# Tuning a nanobody against a HicB-like antitoxin

The target is a HicB-like antitoxin domain-containing protein from Polynucleobacter.

Target sequence: MIQYPATLMRDGDYILVTFKDVPEAITFGETEKDALEKAVEALETALSFYVEANKDFPRPSIMTSGEKMVCVLETNIYSIRQAQNSS

Starting nanobody, numbered sequentially along the chain: QVQLVESGGGLVQAGGSLKVSCAASGRTLSSYVMAWFRQAPGKEREFVSGIIIGSYTKYADSVKGRFTISRDNTKNTVSLQMDSLKPEDTAVYYCAASAREFTAGFREEFFDYWGQGTQVTVSS

Here is the predicted structure of the unmutated complex.
Amino acid sequence: MIQYPATLMRDGDYILVTFKDVPEAITFGETEKDALEKAVEALETALSFYVEANKDFPRPSIMTSGEKMVCVLETNIYSIRQAQNSS
Amino acid sequence: QVQLVESGGGLVQAGGSLKVSCAASGRTLSSYVMAWFRQAPGKEREFVSGIIIGSYTKYADSVKGRFTISRDNTKNTVSLQMDSLKPEDTAVYYCAASAREFTAGFREEFFDYWGQGTQVTVSS
Repeated sequence: MIQYPATLMRDGDYILVTFKDVPEAITFGETEKDALEKAVEALETALSFYVEANKDFPRPSIMTSGEKMVCVLETNIYSIRQAQNSS
Repeated sequence: QVQLVESGGGLVQAGGSLKVSCAASGRTLSSYVMAWFRQAPGKEREFVSGIIIGSYTKYADSVKGRFTISRDNTKNTVSLQMDSLKPEDTAVYYCAASAREFTAGFREEFFDYWGQGTQVTVSS
């Protein structure tokens, strides 16, 4: 299990979720809960490209005020690449 | 289903400006993540700029400070203002949209809908 701090910011009627350690992963939703639920998939998908490129996963930063931790499973990350390879 | 229609391409002298536009129709959710890619002759298609919702923007390093992506939320129209154009900006510019409510980078494989492209030619 790996955790990354998420930054949440409002853009009109939407909440954007970004990750300072994994800038590729960006999600959004109409509520904070909706955006964070999608953040797991975004983060797992972004990290799967690190696997494809034989890069180490970014080191998680220490959470700061206003951020929320999002947990991802390494097994899920690896299975994304395997599923795409079987198509 | 989403249809993308590009416009505004043409011939311009180096140092000049040009604006390309992309109109998206169909499901509004699938137009929330939109981007411009370009392909020069003999090269692979590359990311130029992207926008999420209305104000979150990203730019390729080669165009930062010269290109500005913008969006008209009422019309699902995305525009790319290209200033200080250089001959190396010559390419077919493609508008692309994702069916997803997230991105994991502005990689071609995340974009499900593509326009036909519009030619931009920058003469020296």

All structures and binding effects here come from computation rather than experiment.

In the binder, Gly54 grazes the target's Asp11, while Phe110 rests against the target's helical Thr45 and Phe49. Does G54R+F110A disrupt association? No, predicted association is essentially unaffected, and the parent sequence, the best design so far, stays. Arg54 gains a salt bridge and a backbone hydrogen bond to Asp11, but Ala110 loses touch with the helix and the binder's Tyr32 also disengages. The gains and losses may cancel.

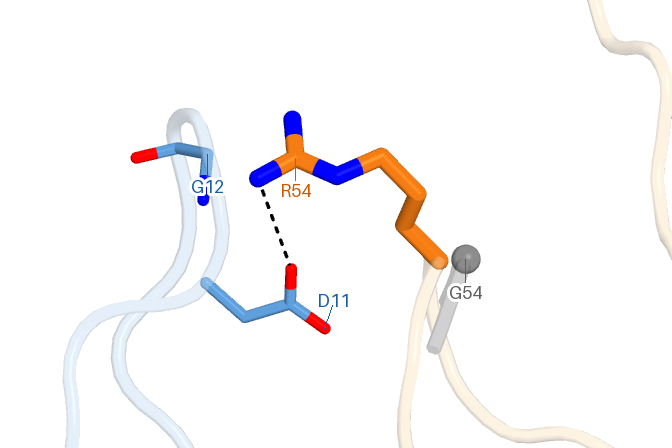
G54R near target Asp11 and Gly12, with the old side chain gray, the new one orange and target residues blue. Each close-up shows one of several predicted models, with close polar atoms joined by dashes; only those that persist from model to model count as bonds in the text.

In the binder's CDR3 loop, Ala104 sits against the target's Thr45 and Ala46, and Arg107 contacts target Phe49 and forms a salt bridge with Glu52. Where does A104W+R107Y land relative to the parent sequence? Below it, in the prediction. No reliable bound structure emerges, though tryptophan may simply be too large for alanine's place against the helix.

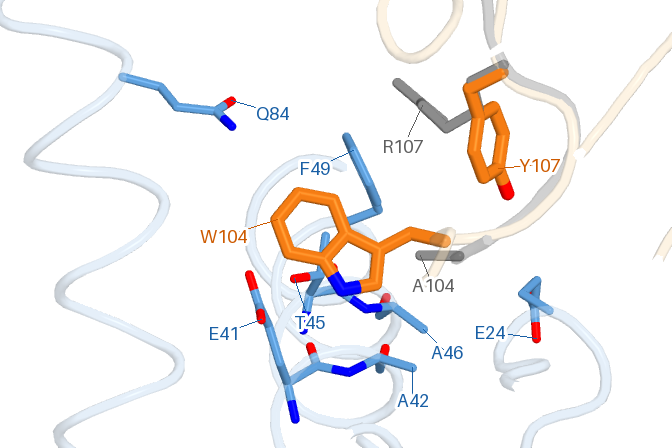
A104W+R107Y laid onto the parent's pose, near target Thr45, Ala46 and Phe49.

The binder's Phe102 nestles among the target's Thr27, Glu41, Ala42 and Thr45. Does F102Y+R107D, which also reverses the charge facing target Glu52, improve recognition? No, predicted recognition worsens. Tyr102 hydrogen bonds to Glu41 and Thr45, but Asp107 finds no lasting partner and the binder's Phe110 loses its helix contacts. The new bonds apparently cannot repay the lost packing and salt bridge.

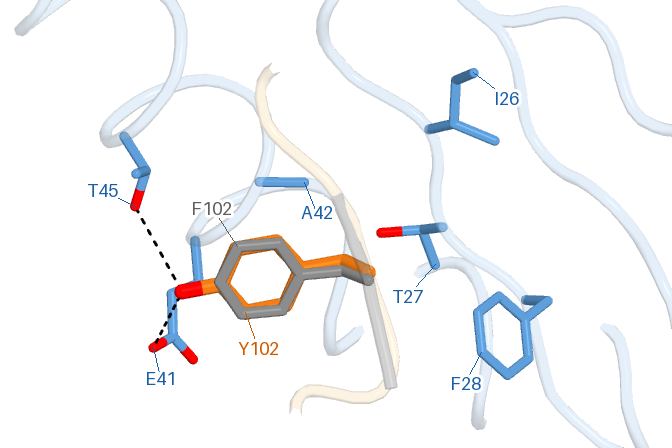
F102Y among target Thr27, Glu41, Ala42 and Thr45.

Ile52 in CDR2 touches the target's Ile26 and Phe28. Glu101 in CDR3 meets Phe28 and pairs with target Lys38, though it lies near the like-charged Asp34. Does I52L+E101Y disrupt association? Yes, modelled association suffers. Tyr101 hydrogen bonds to target Glu41 but gives up the salt bridge and Phe28, Leu52 loses Ile26, and the binder's Tyr32 disengages. Poorer coverage of the target's strands is a plausible cause.

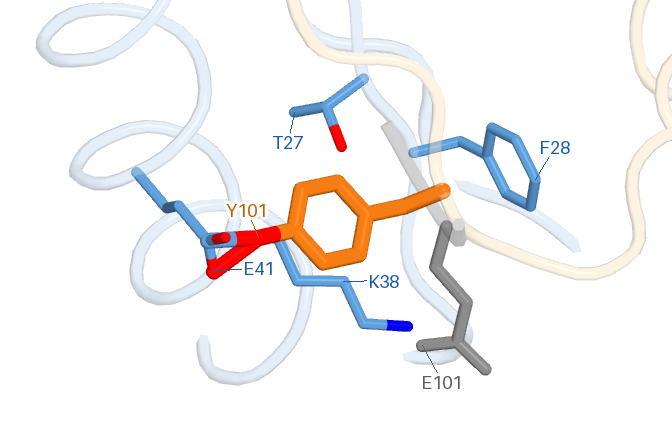
E101Y beside target Phe28, Lys38 and Glu41.

The binder's Ser55 hydrogen bonds to target Asp11 through both backbone and side chain, while Ala104 faces the helix. Where does S55G+A104H land? Far below the parent sequence, by prediction. The variant cannot be placed with confidence. Crowding at 104 is again a suspect, although losing the serine hydroxyl could contribute.

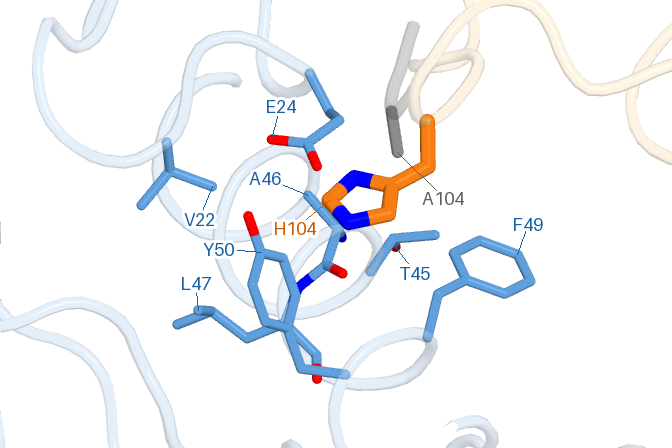
A104H laid onto the parent's pose, near target Glu24, Thr45, Ala46 and Phe49.

In CDR3, Thr103 leans on target Ile26 and pairs with its backbone, and Glu109 touches target Phe49. Does T103V+E109T improve recognition? No, computed recognition is about the same, and neither change is kept. Val103 retains the backbone bond without the packing, and Thr109 makes no steady contact. Those side-chain contacts seem dispensable in this setting.

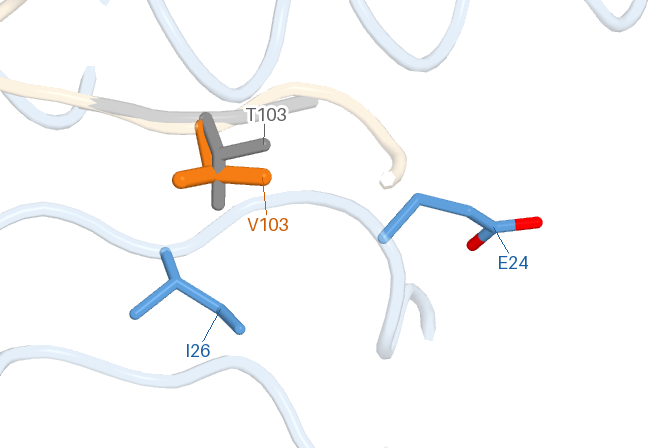
T103V beside target Glu24 and Ile26.

Does E101M+E109P, removing the binder's glutamates beside target Lys38 and Phe49, disrupt association? Yes, association is predicted to weaken. There is no trustworthy pose to explain why. Methionine cannot form the salt bridge, and proline may constrain the loop unfavorably.

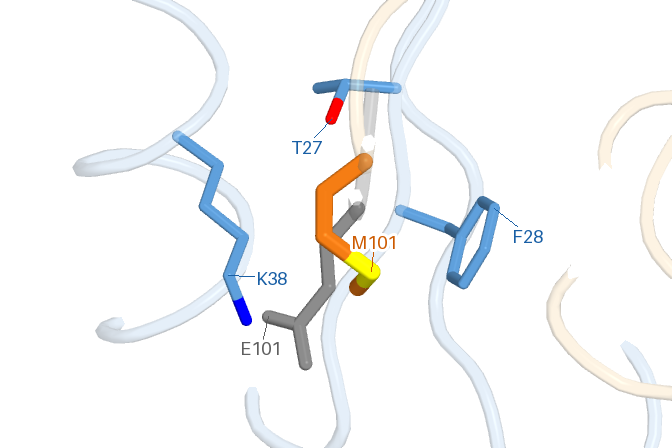
E101M with target Thr27, Phe28 and Lys38.

E101T+A104V shortens the binder side chain paired with target Lys38 and enlarges the one facing target Thr45 and Ala46. Where does this variant land? Above the parent sequence in the prediction, so both changes carry forward. Thr101 still touches Phe28 and Lys38 on the target, and its backbone now hydrogen bonds to Thr27 and Phe28. Val104 adds target Glu24 and Phe49 to alanine's contacts. Threonine favors strand-like backbones and valine probably fills spare room, but their contributions cannot be separated.

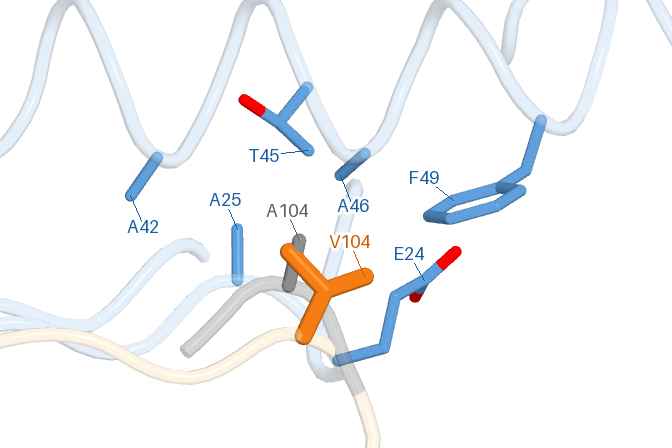
A104V among target Glu24, Thr45, Ala46 and Phe49.

In CDR2, Ile53 contacts the target's Asp11, Tyr14 and Phe28, and Gly54 now makes a backbone hydrogen bond to Asp11. Does I53A+G54D improve recognition? No, predicted recognition hardly moves, and the parent sequence stays. Ala53 reaches the same partners, and Asp54 keeps the bond while bringing a like charge near Asp11. The binder's Tyr56 gains a backbone bond to Asp11 as Thr101 loses its bond to target Thr27, perhaps an even trade.

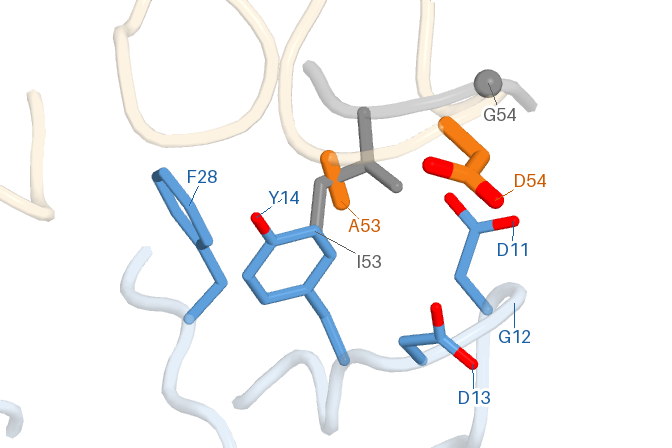
I53A+G54D near target Asp11, Tyr14 and Phe28.

Val33 in CDR1 only brushes target Phe28, while the binder's Ile52 touches both Ile26 and Phe28. Does V33I+I52V disrupt association? No, it promotes predicted association and becomes the parent sequence. Ile33 settles against Phe28, and Val52 keeps both partners while adding target Leu16. Lengthening one side chain and shortening the other seems to fit this hydrophobic surface better.

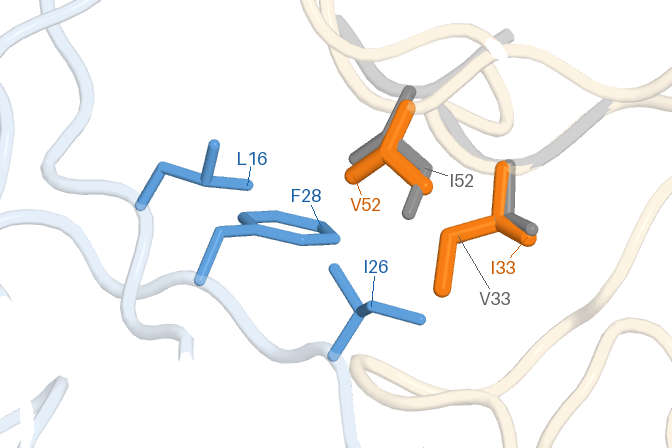
V33I+I52V against target Leu16, Ile26 and Phe28.

I53A+T103V alters the binder where it meets target Asp11, Tyr14 and Phe28, and where it lies along Ile26. Where does it land? Below the parent sequence, as modelled. Ala53 keeps its partners, but Val103 holds only the backbone bond. The binder's Thr101 loses its packing against Phe28, although Phe106 picks up Ile26. Each change appeared earlier in a neutral pair, so small packing losses may add up or depend on their surroundings.

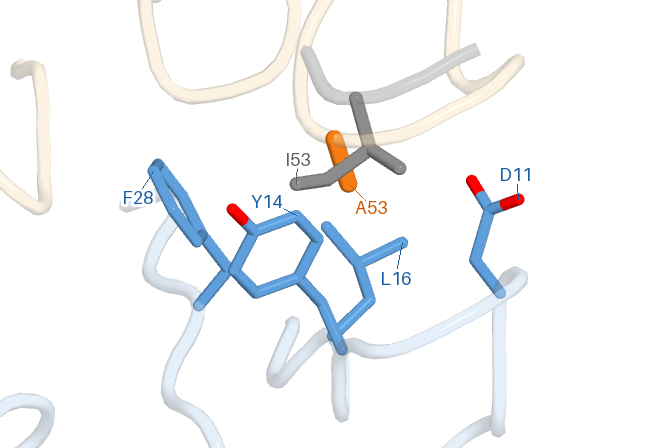
I53A beside target Asp11, Tyr14, Leu16 and Phe28.

The binder's Tyr32 lies against target Tyr14 and Phe28, hydrogen bonding to the former, and Thr101 has backbone bonds to target Thr27 and Phe28. Does Y32D+T101E improve recognition? No, recognition is expected to worsen. Asp32 scarcely reaches Phe28, and Glu101 regains the salt bridge to target Lys38 but loses the Thr27 bond. A charged group probably suits the aromatic patch poorly, and the salt bridge does not rescue the pair.

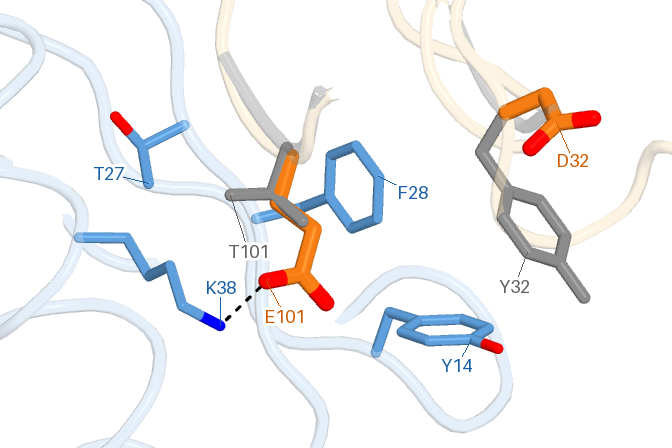
Y32D+T101E with target Tyr14, Thr27, Phe28 and Lys38.

I53F+T101I enlarges two binder residues that both touch target Phe28. Does it disrupt association? Yes, severely, according to the prediction. Both new residues keep the old contacts, but the binder's Gly54 and Ser55 lose their backbone bonds to target Asp11, and Val52 loses target Ile26. The added bulk may displace CDR2, though neither change can be blamed alone.

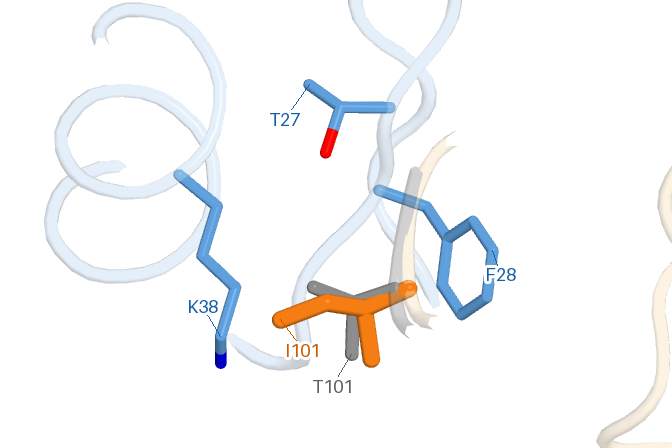
T101I beside target Thr27, Phe28 and Lys38.

Y32F+T101S removes the binder hydroxyl bonded to target Tyr14 and trims a methyl group beside target Phe28 and Lys38. Where does it land? On par in the prediction, so the parent sequence stays. Phe32 has no lasting contact, while Ser101 keeps everything except the bond to target Thr27. This suggests that the tyrosine is replaceable and that a small polar residue suffices at 101.

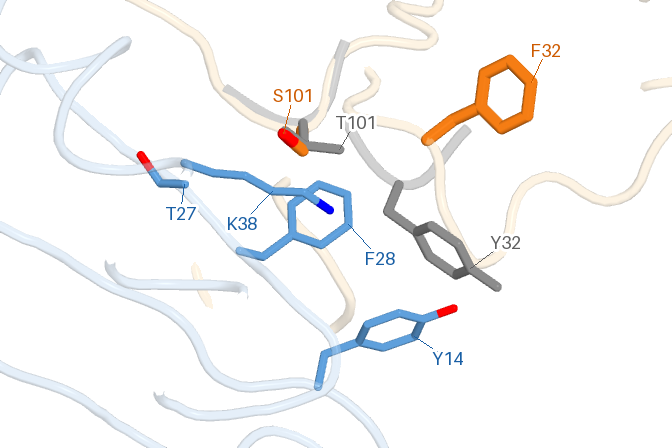
Y32F+T101S with target Tyr14, Thr27, Phe28 and Lys38.

The binder's Ser55 bonds to target Asp11, and Thr101 pairs with the backbone of target Phe28. Does S55H+T101L improve recognition? No, computed recognition declines. His55 preserves both bonds to Asp11, whereas Leu101 loses the backbone pairing with Phe28. That points tentatively to position 101, where larger side chains keep appearing in poorer variants.

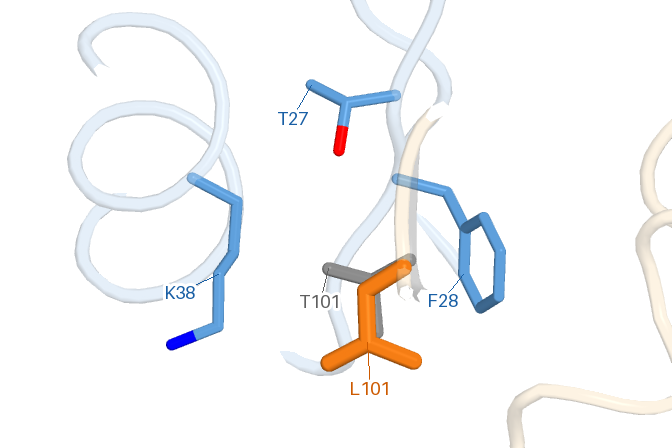
T101L beside target Thr27, Phe28 and Lys38.

In CDR1, Leu29 has no stable contact with the target, while Tyr32 engages target Tyr14 and Phe28. Does L29I+Y32V disrupt association? No, predicted association improves, and both changes are kept. Ile29 now reaches Phe28, and Val32 touches both rings without the hydrogen bond. A closer hydrophobic fit around Phe28 plausibly outweighs losing that bond and the contact between the binder's Glu109 and target Phe49.

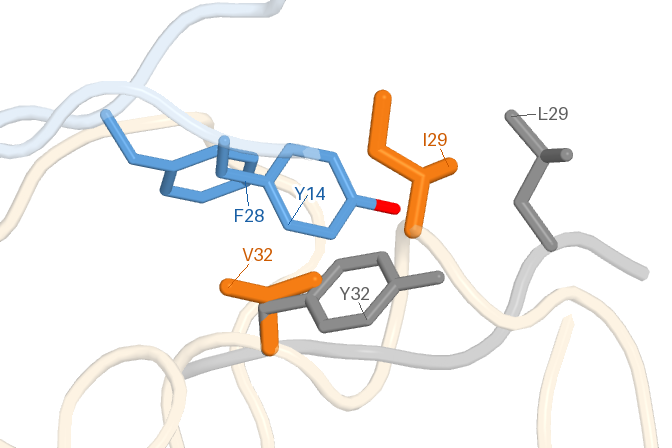
L29I+Y32V against target Tyr14 and Phe28.

In CDR3, Arg100 only skims target Phe28, and Thr103 lies along target Ile26. Does R100I+T103L improve recognition? No, predicted recognition is far worse. Ile100 remains peripheral, Leu103 keeps just the backbone bond, and the binder's Phe110 loses target Thr45, while Thr101 gains a backbone bond to target Thr27. These modest shifts do not explain so large a drop.

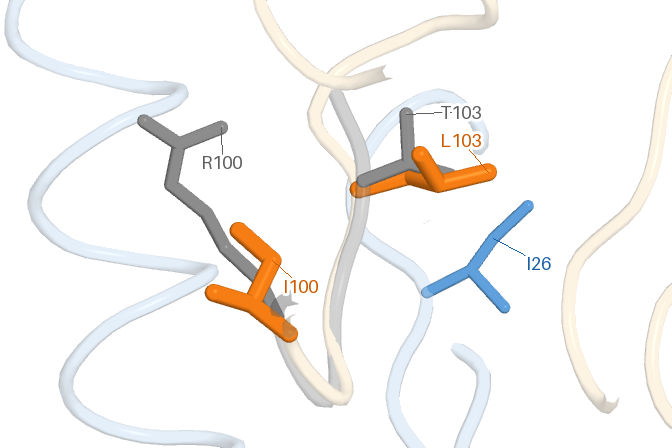
R100I+T103L with target Ile26.

The best design carries L29I+Y32V+V33I+I52V+E101T+A104V. It is predicted to be far better than the start, with a confidently modelled interface.

Final sequence: QVQLVESGGGLVQAGGSLKVSCAASGRTISSVIMAWFRQAPGKEREFVSGIVIGSYTKYADSVKGRFTISRDNTKNTVSLQMDSLKPEDTAVYYCAASARTFTVGFREEFFDYWGQGTQVTVSS

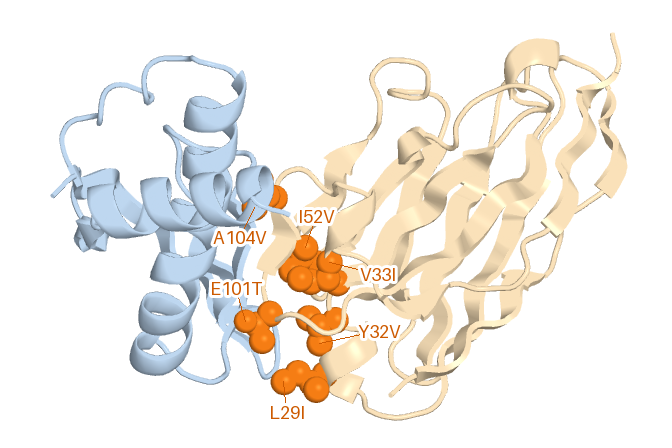
The final complex, with the target pale blue, the binder pale orange and side chains that differ from the start as orange spheres.

The predictions favor a binder that covers the target's Tyr14, Leu16, Ile26 and especially Phe28 with branched hydrophobic side chains: isoleucine at binder positions 29, 33 and 53 and valine at 32 and 52, with Tyr56 alongside. The binder's Gly54 and Ser55 hold target Asp11 through hydrogen bonds.

In CDR3, they favor backbone pairing from binder positions 101, 103 and 105 to target Phe28, Ile26 and Glu24, with threonine or serine at 101 and threonine the safest choice at 103. The binder's Phe102, Val104, Arg107 and Phe110 cover the target's helix around Thr45 and Phe49.

Because the changes came in pairs, the warnings are inferences. The predictions disfavor large side chains at binder position 101, rings at 53 or 104, leucine at 103 and aspartate at 32 or 107. An extra salt bridge or side-chain hydrogen bond does not appear worth giving up snug packing or backbone pairing.